# Nanobody design against a DUF726 domain-containing protein

The target is a DUF726 domain-containing protein from Nitrososphaerota.

Target sequence: MGHSLGAQVILSTVELLAKNSENNGIIESVHLFGASIPANSLSPKIHGNKFQKIVNKKIMNYYSPYDDVLKAAHDEKWVDSPIGYRGALGTACKKYHQKQVRPQNHRFASYAKTIKSFP

Starting nanobody, numbered sequentially along the chain: QVQLVESGGGLVQPGGSLRLSCVDSRSNLDYPFSNWYRQAPGKERELVAALDRDGKADYADSVKGRFTISRDNAKNTVYLQMRDLKPEDTAVYYCNLLLEGEEEPLPWGQGTQVTVSS

Computed backbone of the complex, before any changes:
């Protein structure tokens, strides 16, 4: 699971694992919550093709236009367009899915409360 | 329930321009986000342009520099100005608005067809 800035660790891990095809499918699923990585990160040509190979089932992005921390990061240009704020911009890899949620705040526990079950 | 009506699509030659409109049937609604999506046959719907309440816009890489999202509050209308259109822009275009206080965006409208062919 990748929350906020922790999603960057997941990006880096998938990039490293993708260097060896023996690692294909080694991650069962990825769940992102208020993720601070760029909204184009799951585009096939950026990271999406590598995610497609490394992840066995799905990548799920729980995003919120109501997340004040992500709005501030966007306004202050720390992240041009966080994928956790608007969802993916443009195309994404086939295993990518997203759901709009309304957590009370940016904390992981607040995101977790919006989700009845993880797919 | 608020109804969204997309318009302004049509057939255009490559390099041409179109302006899409999205009209909310109710006036004076406040939208934290105004979005344009598109869906080509056999493909997933994709977000191509987004505009927040403060007027900050973001664009998909494939349309940056060619598309401009804007809002006219007096007309309660969201626009997508498309320039330098390419065959790969061919799709049904949908607007999608999030009302203040709502957990989910408004239901999808019928969309407007944009066809770019030589």
């Amino acid at each position: 699971m990748g929350h906020s800035l922790g999603a960057q660790v997941i990006l880096s891990t998938v990039e490293l694992l993708a260097k060896n095809s023996e690692n294909n499918g080694i991650i069962e699923s990825v769940h992102l919550f208020g993720a601070s990585i760029p909204a184009n990160s799951l585009s096939p040509k950026i990271h999406g093709n590598k995610f497609q190979k490394i992840v066995n089932k799905k990548i799920m992005n729980y995003y919120s236009p109501y997340d004040d921390v992500l709005k501030a990061a966007h306004d202050e240009k720390w992240v041009d367009s966080p994928i956790g704020y608007r969802g993916a911009l443009g195309t994404a890899c086939k295993k990518y899915h997203q759901k709009q949620v309304r957590p009370q705040n940016h904390r992981f526990a607040s995101y977790a409360k919006t989700i009845k079950s993880f797919p | 329930q608020v109804q969204l009506v997309e318009s302004g699509g049509g057939l255009v030659q490559p390099g041409g321009s179109l302006r899409l409109s999205c009209v909310d049937s109710r006036s004076n609604l406040d939208y934290p986000f105004s979005n344009w999506y598109r869906q080509a046959p056999g493909k997933e719907r994709e977000l191509v342009a987004a505009l927040d309440r403060d007027g900050k816009a973001d664009y998909a890489d494939s349309v940056k520099g060619r598309f401009t999202i804007s809002r006219d509050n007096a007309k309660n209308t969201v626009y997508l100005q498309m320039r330098d259109l390419k065959p790969e822009d061919t799709a049904v275009y949908y607007c999608n608005l999030l009302l203040e206080g709502e957990e989910e965006p408004l239901p999808w409208g019928q969309g407007t067809q944009v066809t770019v062919s030589s």

Every structure and every binding effect described here is computed from predicted models; none has been measured.

## Step 1: Phe33→Val + Asp52→Leu + Pro105→Lys

These three changes to the starting design bring a large predicted loss, so the start remains the current lead. In the start, Phe33 in CDR1 lies against the target's Pro65 and Arg86. Asp52 in CDR2 forms a salt bridge with target Arg86, though it also sits near the like-charged Asp75. Pro105 in CDR3 only grazes target Gln100. The variant has no reliably predicted placement, so its new contacts cannot be read. Leucine carries no charge to pair with Arg86, which may contribute to the loss.

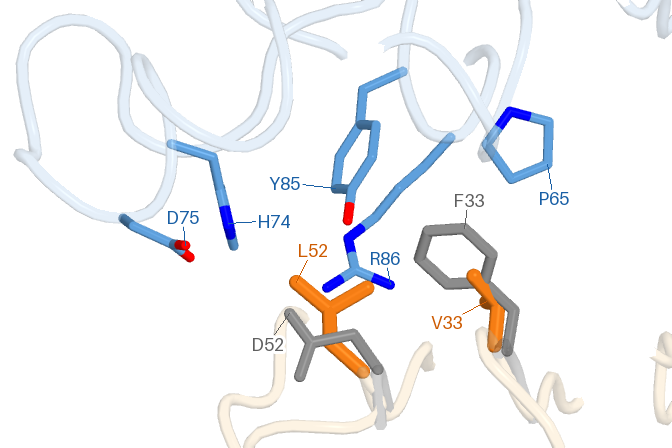
Close-up of Phe33→Val and Asp52→Leu laid onto the earlier design's pose, with the old side chains gray, the new ones orange, and target residues including Pro65, Asp75 and Arg86 blue. Here and below, any dashes link polar atoms that lie close in one sampled model; a bond that most other predictions lack is treated as absent in the text.

## Step 2: Lys56→Arg + Gly101→Ala + Glu102→Leu

Predicted binding is far weaker with this trio, and the start stays in place as the current lead. Lys56 in CDR2 rests against target His74, and its backbone hydrogen-bonds to target Arg86. In CDR3, the backbones of Gly101 and Glu102 hydrogen-bond to target Arg102 and Tyr66, respectively. The model does not settle on a dependable pose for the variant. Since Lys56→Arg keeps the positive charge and the two CDR3 bonds come from backbone, the contacts do not explain the size of the loss.

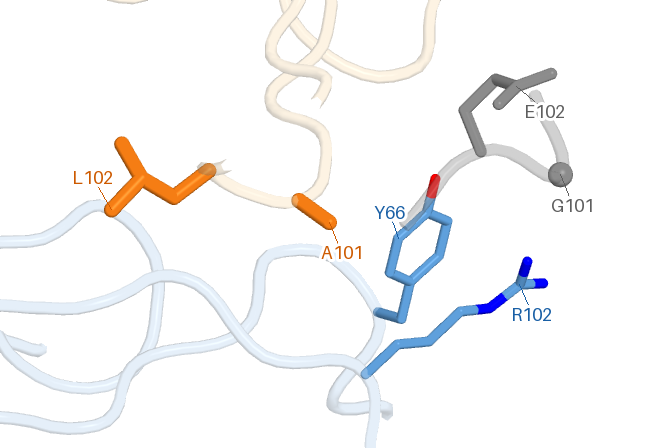
Close-up of Gly101→Ala and Glu102→Leu laid onto the earlier design's pose, near target Tyr66 and Arg102.

## Step 3: Phe33→Thr + Asp54→Glu + Asp58→Asn

Predicted affinity drops sharply, and the current lead is still the start. Phe33 loses its aromatic ring, which lies against target Pro65 and Arg86. Asp54, in CDR2, pairs with target Lys71, and glutamate keeps that charge on a longer side chain. Asp58, also in CDR2, hydrogen-bonds to target His74, forms a salt bridge with target Arg86 and touches Ser81. The variant's position on the target is uncertain. Asparagine is neutral and cannot replace the Arg86 salt bridge, a plausible part of the loss, but the three changes are not separated.

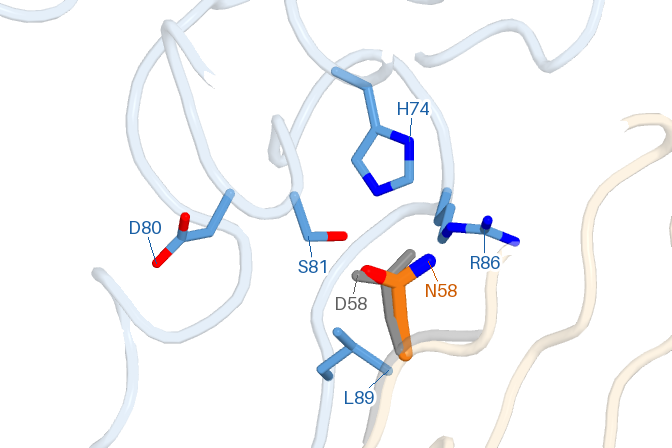
Close-up of Asp58→Asn laid onto the earlier design's pose, with target His74, Ser81 and Arg86 among the residues drawn.

## Step 4: Asp52→Ser + Asp54→Asn + Lys56→Trp

Another large predicted loss follows, and the start is kept as the current lead. All three changes fall in CDR2. Asp52 pairs with target Arg86 and Asp54 with target Lys71, while Lys56 lies beside target His74. No trustworthy arrangement emerges for the variant. Serine and asparagine remove two negative charges that face positive target residues, which probably hurts; the share due to the bulky tryptophan is unknown.

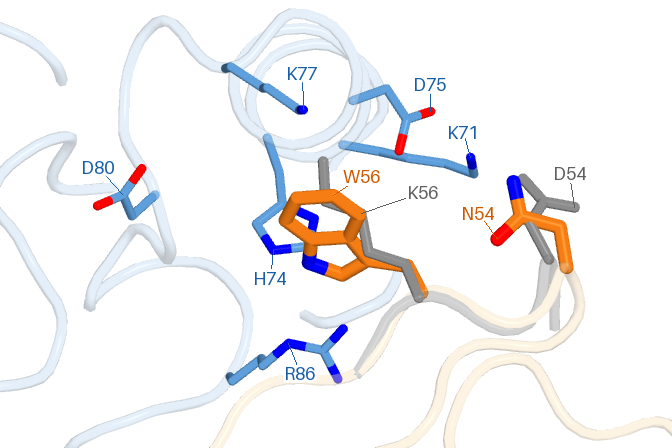
Close-up of Asp54→Asn and Lys56→Trp laid onto the earlier design's pose, with target Lys71, His74, Asp75 and Arg86 among the residues drawn.

## Step 5: Tyr59→Gly + Glu104→Asp

This pair makes predicted binding far weaker, leaving the start as the current lead. Both residues have only marginal contact with the target: Tyr59 in CDR2 comes near Leu89, and Glu104 in CDR3 comes near Gln100. The variant cannot be placed with confidence. Such slight contacts do not account for so large a loss, and the two changes cannot be told apart.

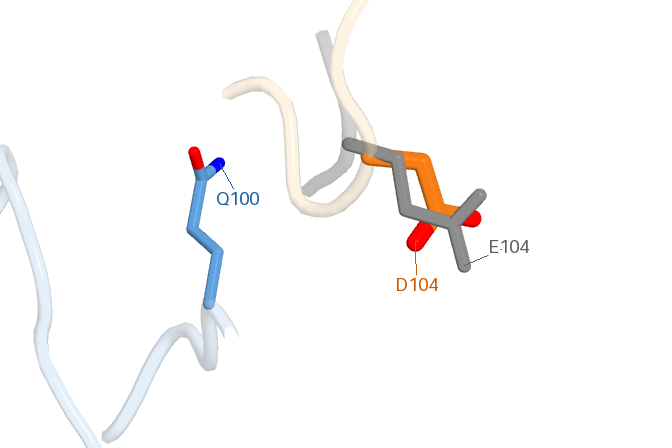
Close-up of Glu104→Asp laid onto the earlier design's pose, beside target Gln100.

## Step 6: Gly101→Val + Glu102→Asp

Predicted affinity falls steeply, so the start carries on as the current lead. These CDR3 neighbors hold the target through their backbones, Gly101 to Arg102 and Glu102 to Tyr66. Valine adds a side chain where there was none, while aspartate keeps the negative charge on a shorter one. The predicted pose is too unsure to show which bonds survive, and the starting contacts alone give no clear reason for the result.

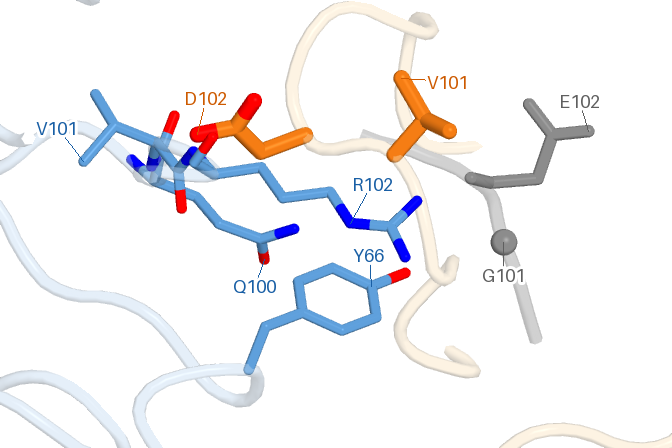
Close-up of Gly101→Val and Glu102→Asp laid onto the earlier design's pose, with target Tyr66, Gln100, Val101 and Arg102 drawn.

## Step 7: Asp54→Ser + Pro105→Asp

The result is a large predicted loss, and the start is still the current lead. Asp54 forms a salt bridge with target Lys71 while lying close to target Asp75, a like charge. Pro105 makes slight contact with target Gln100. The model gives no firm binding position for the variant. Serine relieves the like-charge proximity but also gives up the pairing with Lys71, and that second effect may matter more. Pro105→Asp could also contribute.

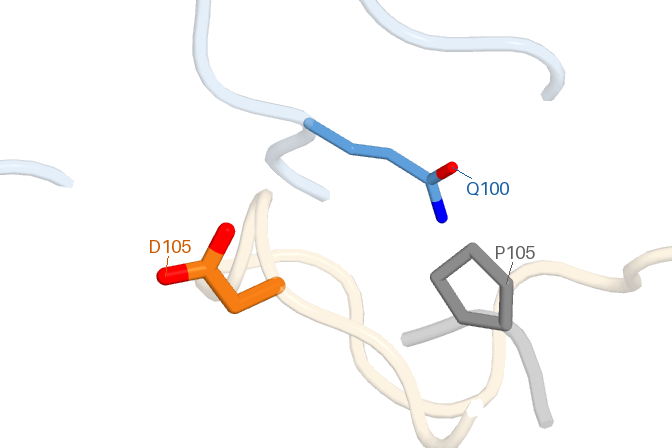
Close-up of Pro105→Asp laid onto the earlier design's pose, beside target Gln100.

## Step 8: Phe33→Gln + Lys56→Thr + Leu98→Val

Here predicted binding is stronger, and the design with all three changes becomes the current lead. Gln33 still touches target Arg86 and now hydrogen-bonds to it, although the contact with Pro65 is gone. Thr56 stays against target His74 without the former backbone bond to Arg86. Val98, in CDR3, keeps the contacts leucine had with target Pro65 and Tyr66.

Elsewhere, the unchanged Asp52 gains a salt bridge with target Lys71 and contact with Tyr85, and is no longer close to Asp75. Asp61 loses its packing against target Asn40, and the backbone bond from Glu103 to target Gln100 disappears. The added charge pairing at Asp52 may help, but the gain belongs to the three changes together.

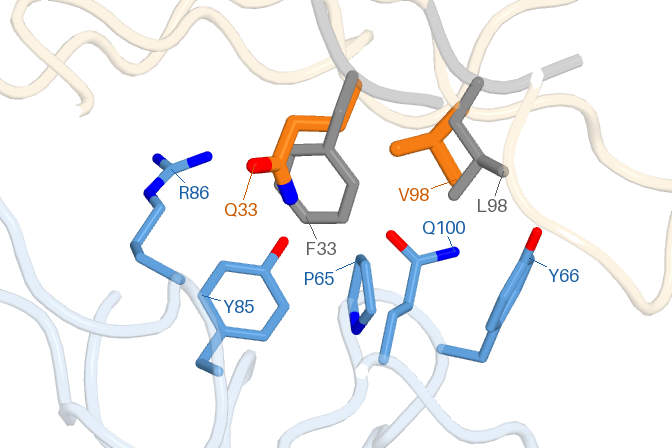
Close-up of Phe33→Gln and Leu98→Val, with target Pro65, Tyr66, Tyr85, Arg86 and Gln100 drawn.

## Step 9: Tyr59→Thr + Gly101→Lys

Added to the Step 8 design, these two changes give a further predicted gain, and both are carried forward in the new current lead. Position 59 remains at the margin of target Leu89, and position 101 remains at the margin of target Arg102. The one new contact is elsewhere: Leu47, in the framework, now reaches target Arg86. The contacts say little about why predicted affinity increases, or which change matters more.

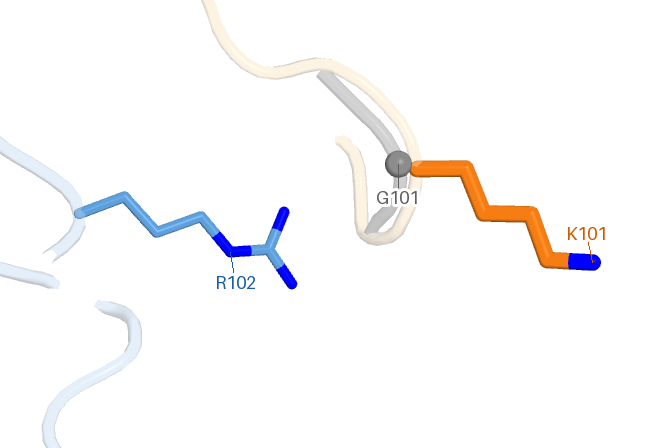
Close-up of Gly101→Lys beside target Arg102.

## Step 10: Asp54→Gly + Leu99→Asp

Predicted binding becomes far weaker, and the Step 9 design remains the current lead. Gly54 has no lasting contact with the target, so the salt bridge to Lys71 is gone. Asp99, in CDR3, keeps the backbone hydrogen bond to target Tyr66 that Leu99 made. Leu47 also loses target Arg86, and Asp52 no longer packs against target Lys71. Losing a negative charge opposite Lys71 is a likely contributor, though Leu99→Asp may add to the damage.

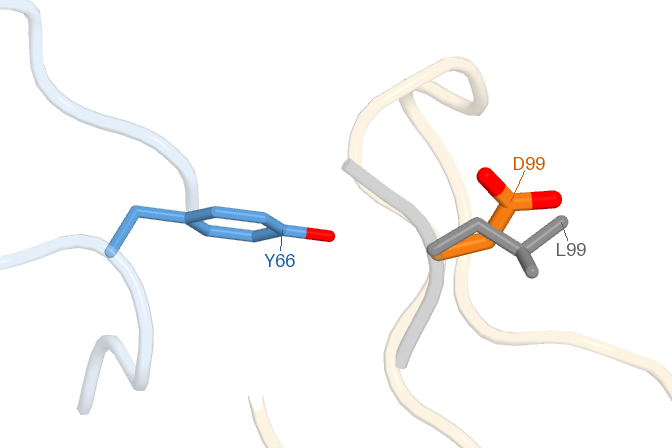
Close-up of Leu99→Asp beside target Tyr66.

## Step 11: Gln33→Phe + Thr56→Lys + Thr59→Tyr

Predicted affinity decreases greatly, and the current lead is unchanged. The step restores the starting residues at three positions while keeping Val98 and Lys101. In the lead, Gln33 lies against target Pro65 and Arg86, Thr56 against His74, and Thr59 near Leu89. With the older residues back, the placement is no longer dependable. The step suggests that the newer set suits this background better, without showing which member matters most or why.

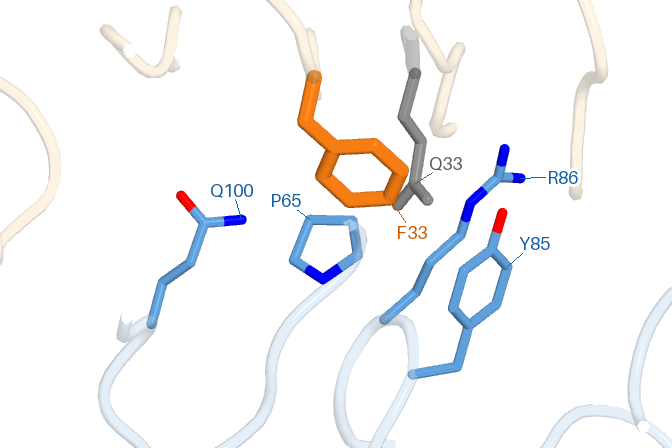
Close-up of Gln33→Phe, with target Pro65, Tyr85, Arg86 and Gln100 drawn.

## Step 12: Thr56→Phe + Leu99→Ile

A large predicted loss results, so the Step 9 design is retained as the current lead. Phe56 leaves target His74, lies against Asp75 and gains a backbone hydrogen bond to Arg86. Ile99 preserves the backbone bond to target Tyr66. Nearby, Asp58 gains packing against Arg86, but Leu47 loses that residue, and Asp52 loses its packing against Lys71 and Tyr85. The much larger phenylalanine may disturb its surroundings, although Leu99→Ile cannot be excluded as a cause.

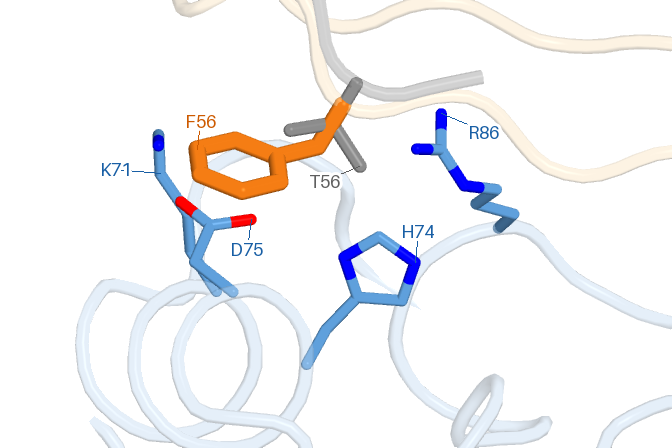
Close-up of Thr56→Phe, with target Lys71, His74, Asp75 and Arg86 drawn.

## Step 13: Ala50→Thr + Asp52→Thr + Val98→Ile

Predicted binding is again far weaker, and the current lead stands. Ala50, in CDR2, touches target Arg86. In the lead, Asp52 forms salt bridges with target Lys71 and Arg86 and hydrogen-bonds to Tyr85. Val98 covers target Pro65 and Tyr66. The variant's pose is poorly determined. Threonine has no charge with which to form Asp52's two salt bridges, a probable factor among the three changes.

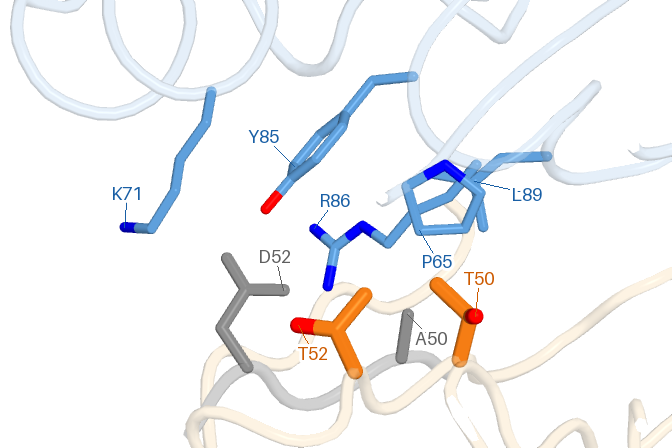
Close-up of Ala50→Thr and Asp52→Thr, with target Pro65, Lys71, Tyr85, Arg86 and Leu89 drawn.

## Step 14: Asp58→Ser + Val98→Ser + Glu102→Tyr

This combination brings a large predicted loss, with no change to the current lead. Asp58 hydrogen-bonds to target His74 and Ser81 and forms a salt bridge with Arg86. Val98 offers a nonpolar surface to target Pro65 and Tyr66, while the backbone of Glu102 bonds to target Arg102. No secure pose is available for comparison. Serine at 58 cannot supply the charge that pairs with Arg86, which may explain part of the result.

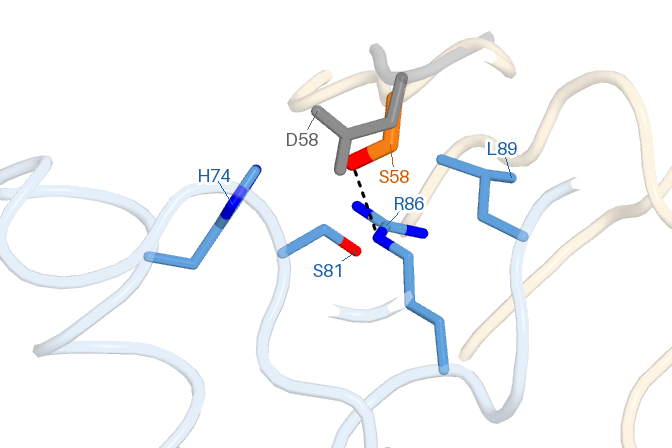
Close-up of Asp58→Ser, with target His74, Ser81, Arg86 and Leu89 drawn.

## Step 15: Thr56→His + Asp58→Leu + Thr59→Trp

Predicted affinity falls far below that of the current lead, which is kept. Thr56 sits against target His74, and Thr59 has slight contact with Leu89. Between them in sequence, Asp58 bonds to target His74, Ser81 and Arg86. The model finds no convincing placement for the variant. Leucine is nonpolar and cannot make Asp58's polar and charged contacts, a likely source of trouble, but two larger aromatic side chains arrive in the same step.

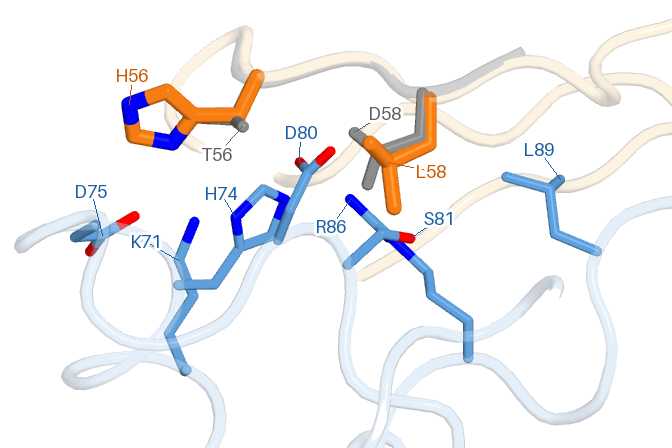
Close-up of Thr56→His and Asp58→Leu laid onto the earlier design's pose, with target Lys71, His74, Ser81 and Arg86 among the residues drawn.

## Step 16: Ala50→Val + Val98→Gly + Pro105→Asp

The prediction is a large loss, and the Step 9 design continues as the current lead. Ala50 touches target Arg86, Val98 covers target Pro65 and Tyr66, and Pro105 rests against target Gln100. The variant's binding position is unresolved. Glycine has no side chain to replace valine's nonpolar contact, which may weaken this edge of the interface; the effects of the other two changes remain mixed in.

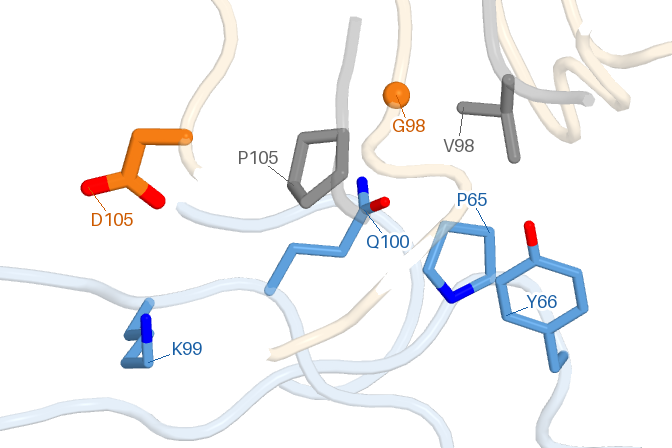
Close-up of Val98→Gly and Pro105→Asp, with target Pro65, Tyr66, Lys99 and Gln100 drawn.

## Step 17: Leu51→Gln + Asp52→Asn + Leu99→Ile

Predicted binding is far weaker, and the current lead is not replaced. Asn52 still hydrogen-bonds to target Tyr85 and Arg86, but the salt bridges to Lys71 and Arg86 are gone, as is the packing against Lys71 and Tyr85. Gln51 remains at the fringe of Arg86, and Ile99 keeps the backbone bond to Tyr66. Leu47 also loses Arg86. Replacing a negative side chain with a neutral one probably matters here, although Asp52→Asn is not tested alone.

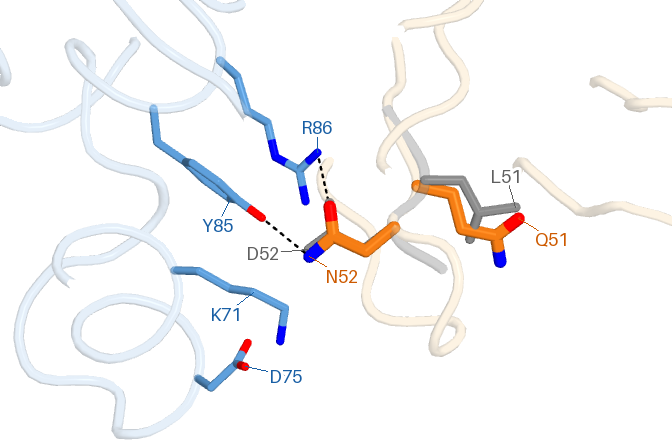
Close-up of Leu51→Gln and Asp52→Asn, with target Lys71, Asp75, Tyr85 and Arg86 drawn.

## The best design

The best design is the one from Step 9. It combines Phe33→Gln + Lys56→Thr + Leu98→Val + Tyr59→Thr + Gly101→Lys, and its predicted binding is far stronger than that of the start.

Final nanobody: QVQLVESGGGLVQPGGSLRLSCVDSRSNLDYPQSNWYRQAPGKERELVAALDRDGTADTADSVKGRFTISRDNAKNTVYLQMRDLKPEDTAVYYCNLVLEKEEEPLPWGQGTQVTVSS

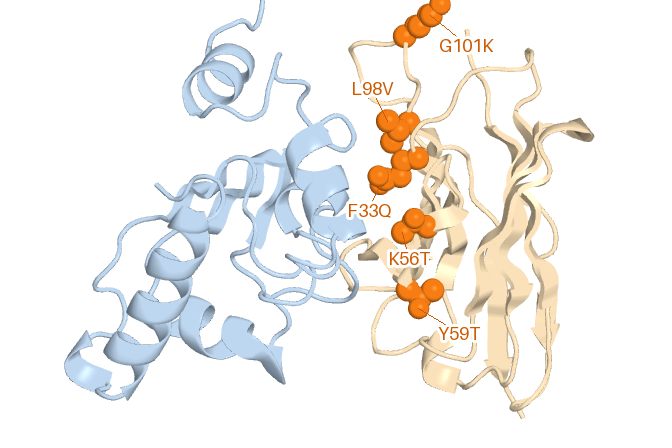
The whole final complex, with the target pale blue, the binder pale orange, and the side chains that differ from the start shown as orange spheres.

## What this target wants from a binder

The predictions favor an acidic CDR2 facing the target's positive patch. Binder Asp52 pairs with target Lys71 and Arg86, Asp54 with Lys71, and Asp58 with Arg86 while also bonding to His74 and Ser81. Every design that replaces one of these aspartates is predicted to bind far more weakly. Most replacements are neutral, so losing the charge is a reasonable concern. Asp54→Glu keeps the charge and still appears in a losing combination, so charge alone may not be enough. None of these changes is tested alone.

Around that patch, the favored side chains are modest in size. Thr56 sits against target His74, while designs with lysine, arginine, histidine, phenylalanine or tryptophan there fare worse. Gln33 suits the area around target Pro65 and Arg86 in the best design; those with phenylalanine, valine or threonine do less well. At position 98, valine provides a nonpolar contact with target Pro65 and Tyr66, and designs with leucine, isoleucine, serine or glycine trail it. These comparisons also involve other changes, so they are preferences rather than isolated effects.

Thr59 and Lys101 belong to the best design, but their slight contacts do not explain their value. The backbone bond from Leu99 to target Tyr66 persists with aspartate or isoleucine, yet the designs carrying them lose, so keeping that bond is not sufficient. The predictions favor leaving Ala50, Glu102 and Pro105 as they are, since every combination that alters them does much worse. Above all, they advise against giving up the CDR2 aspartates or placing a bulky side chain at position 56.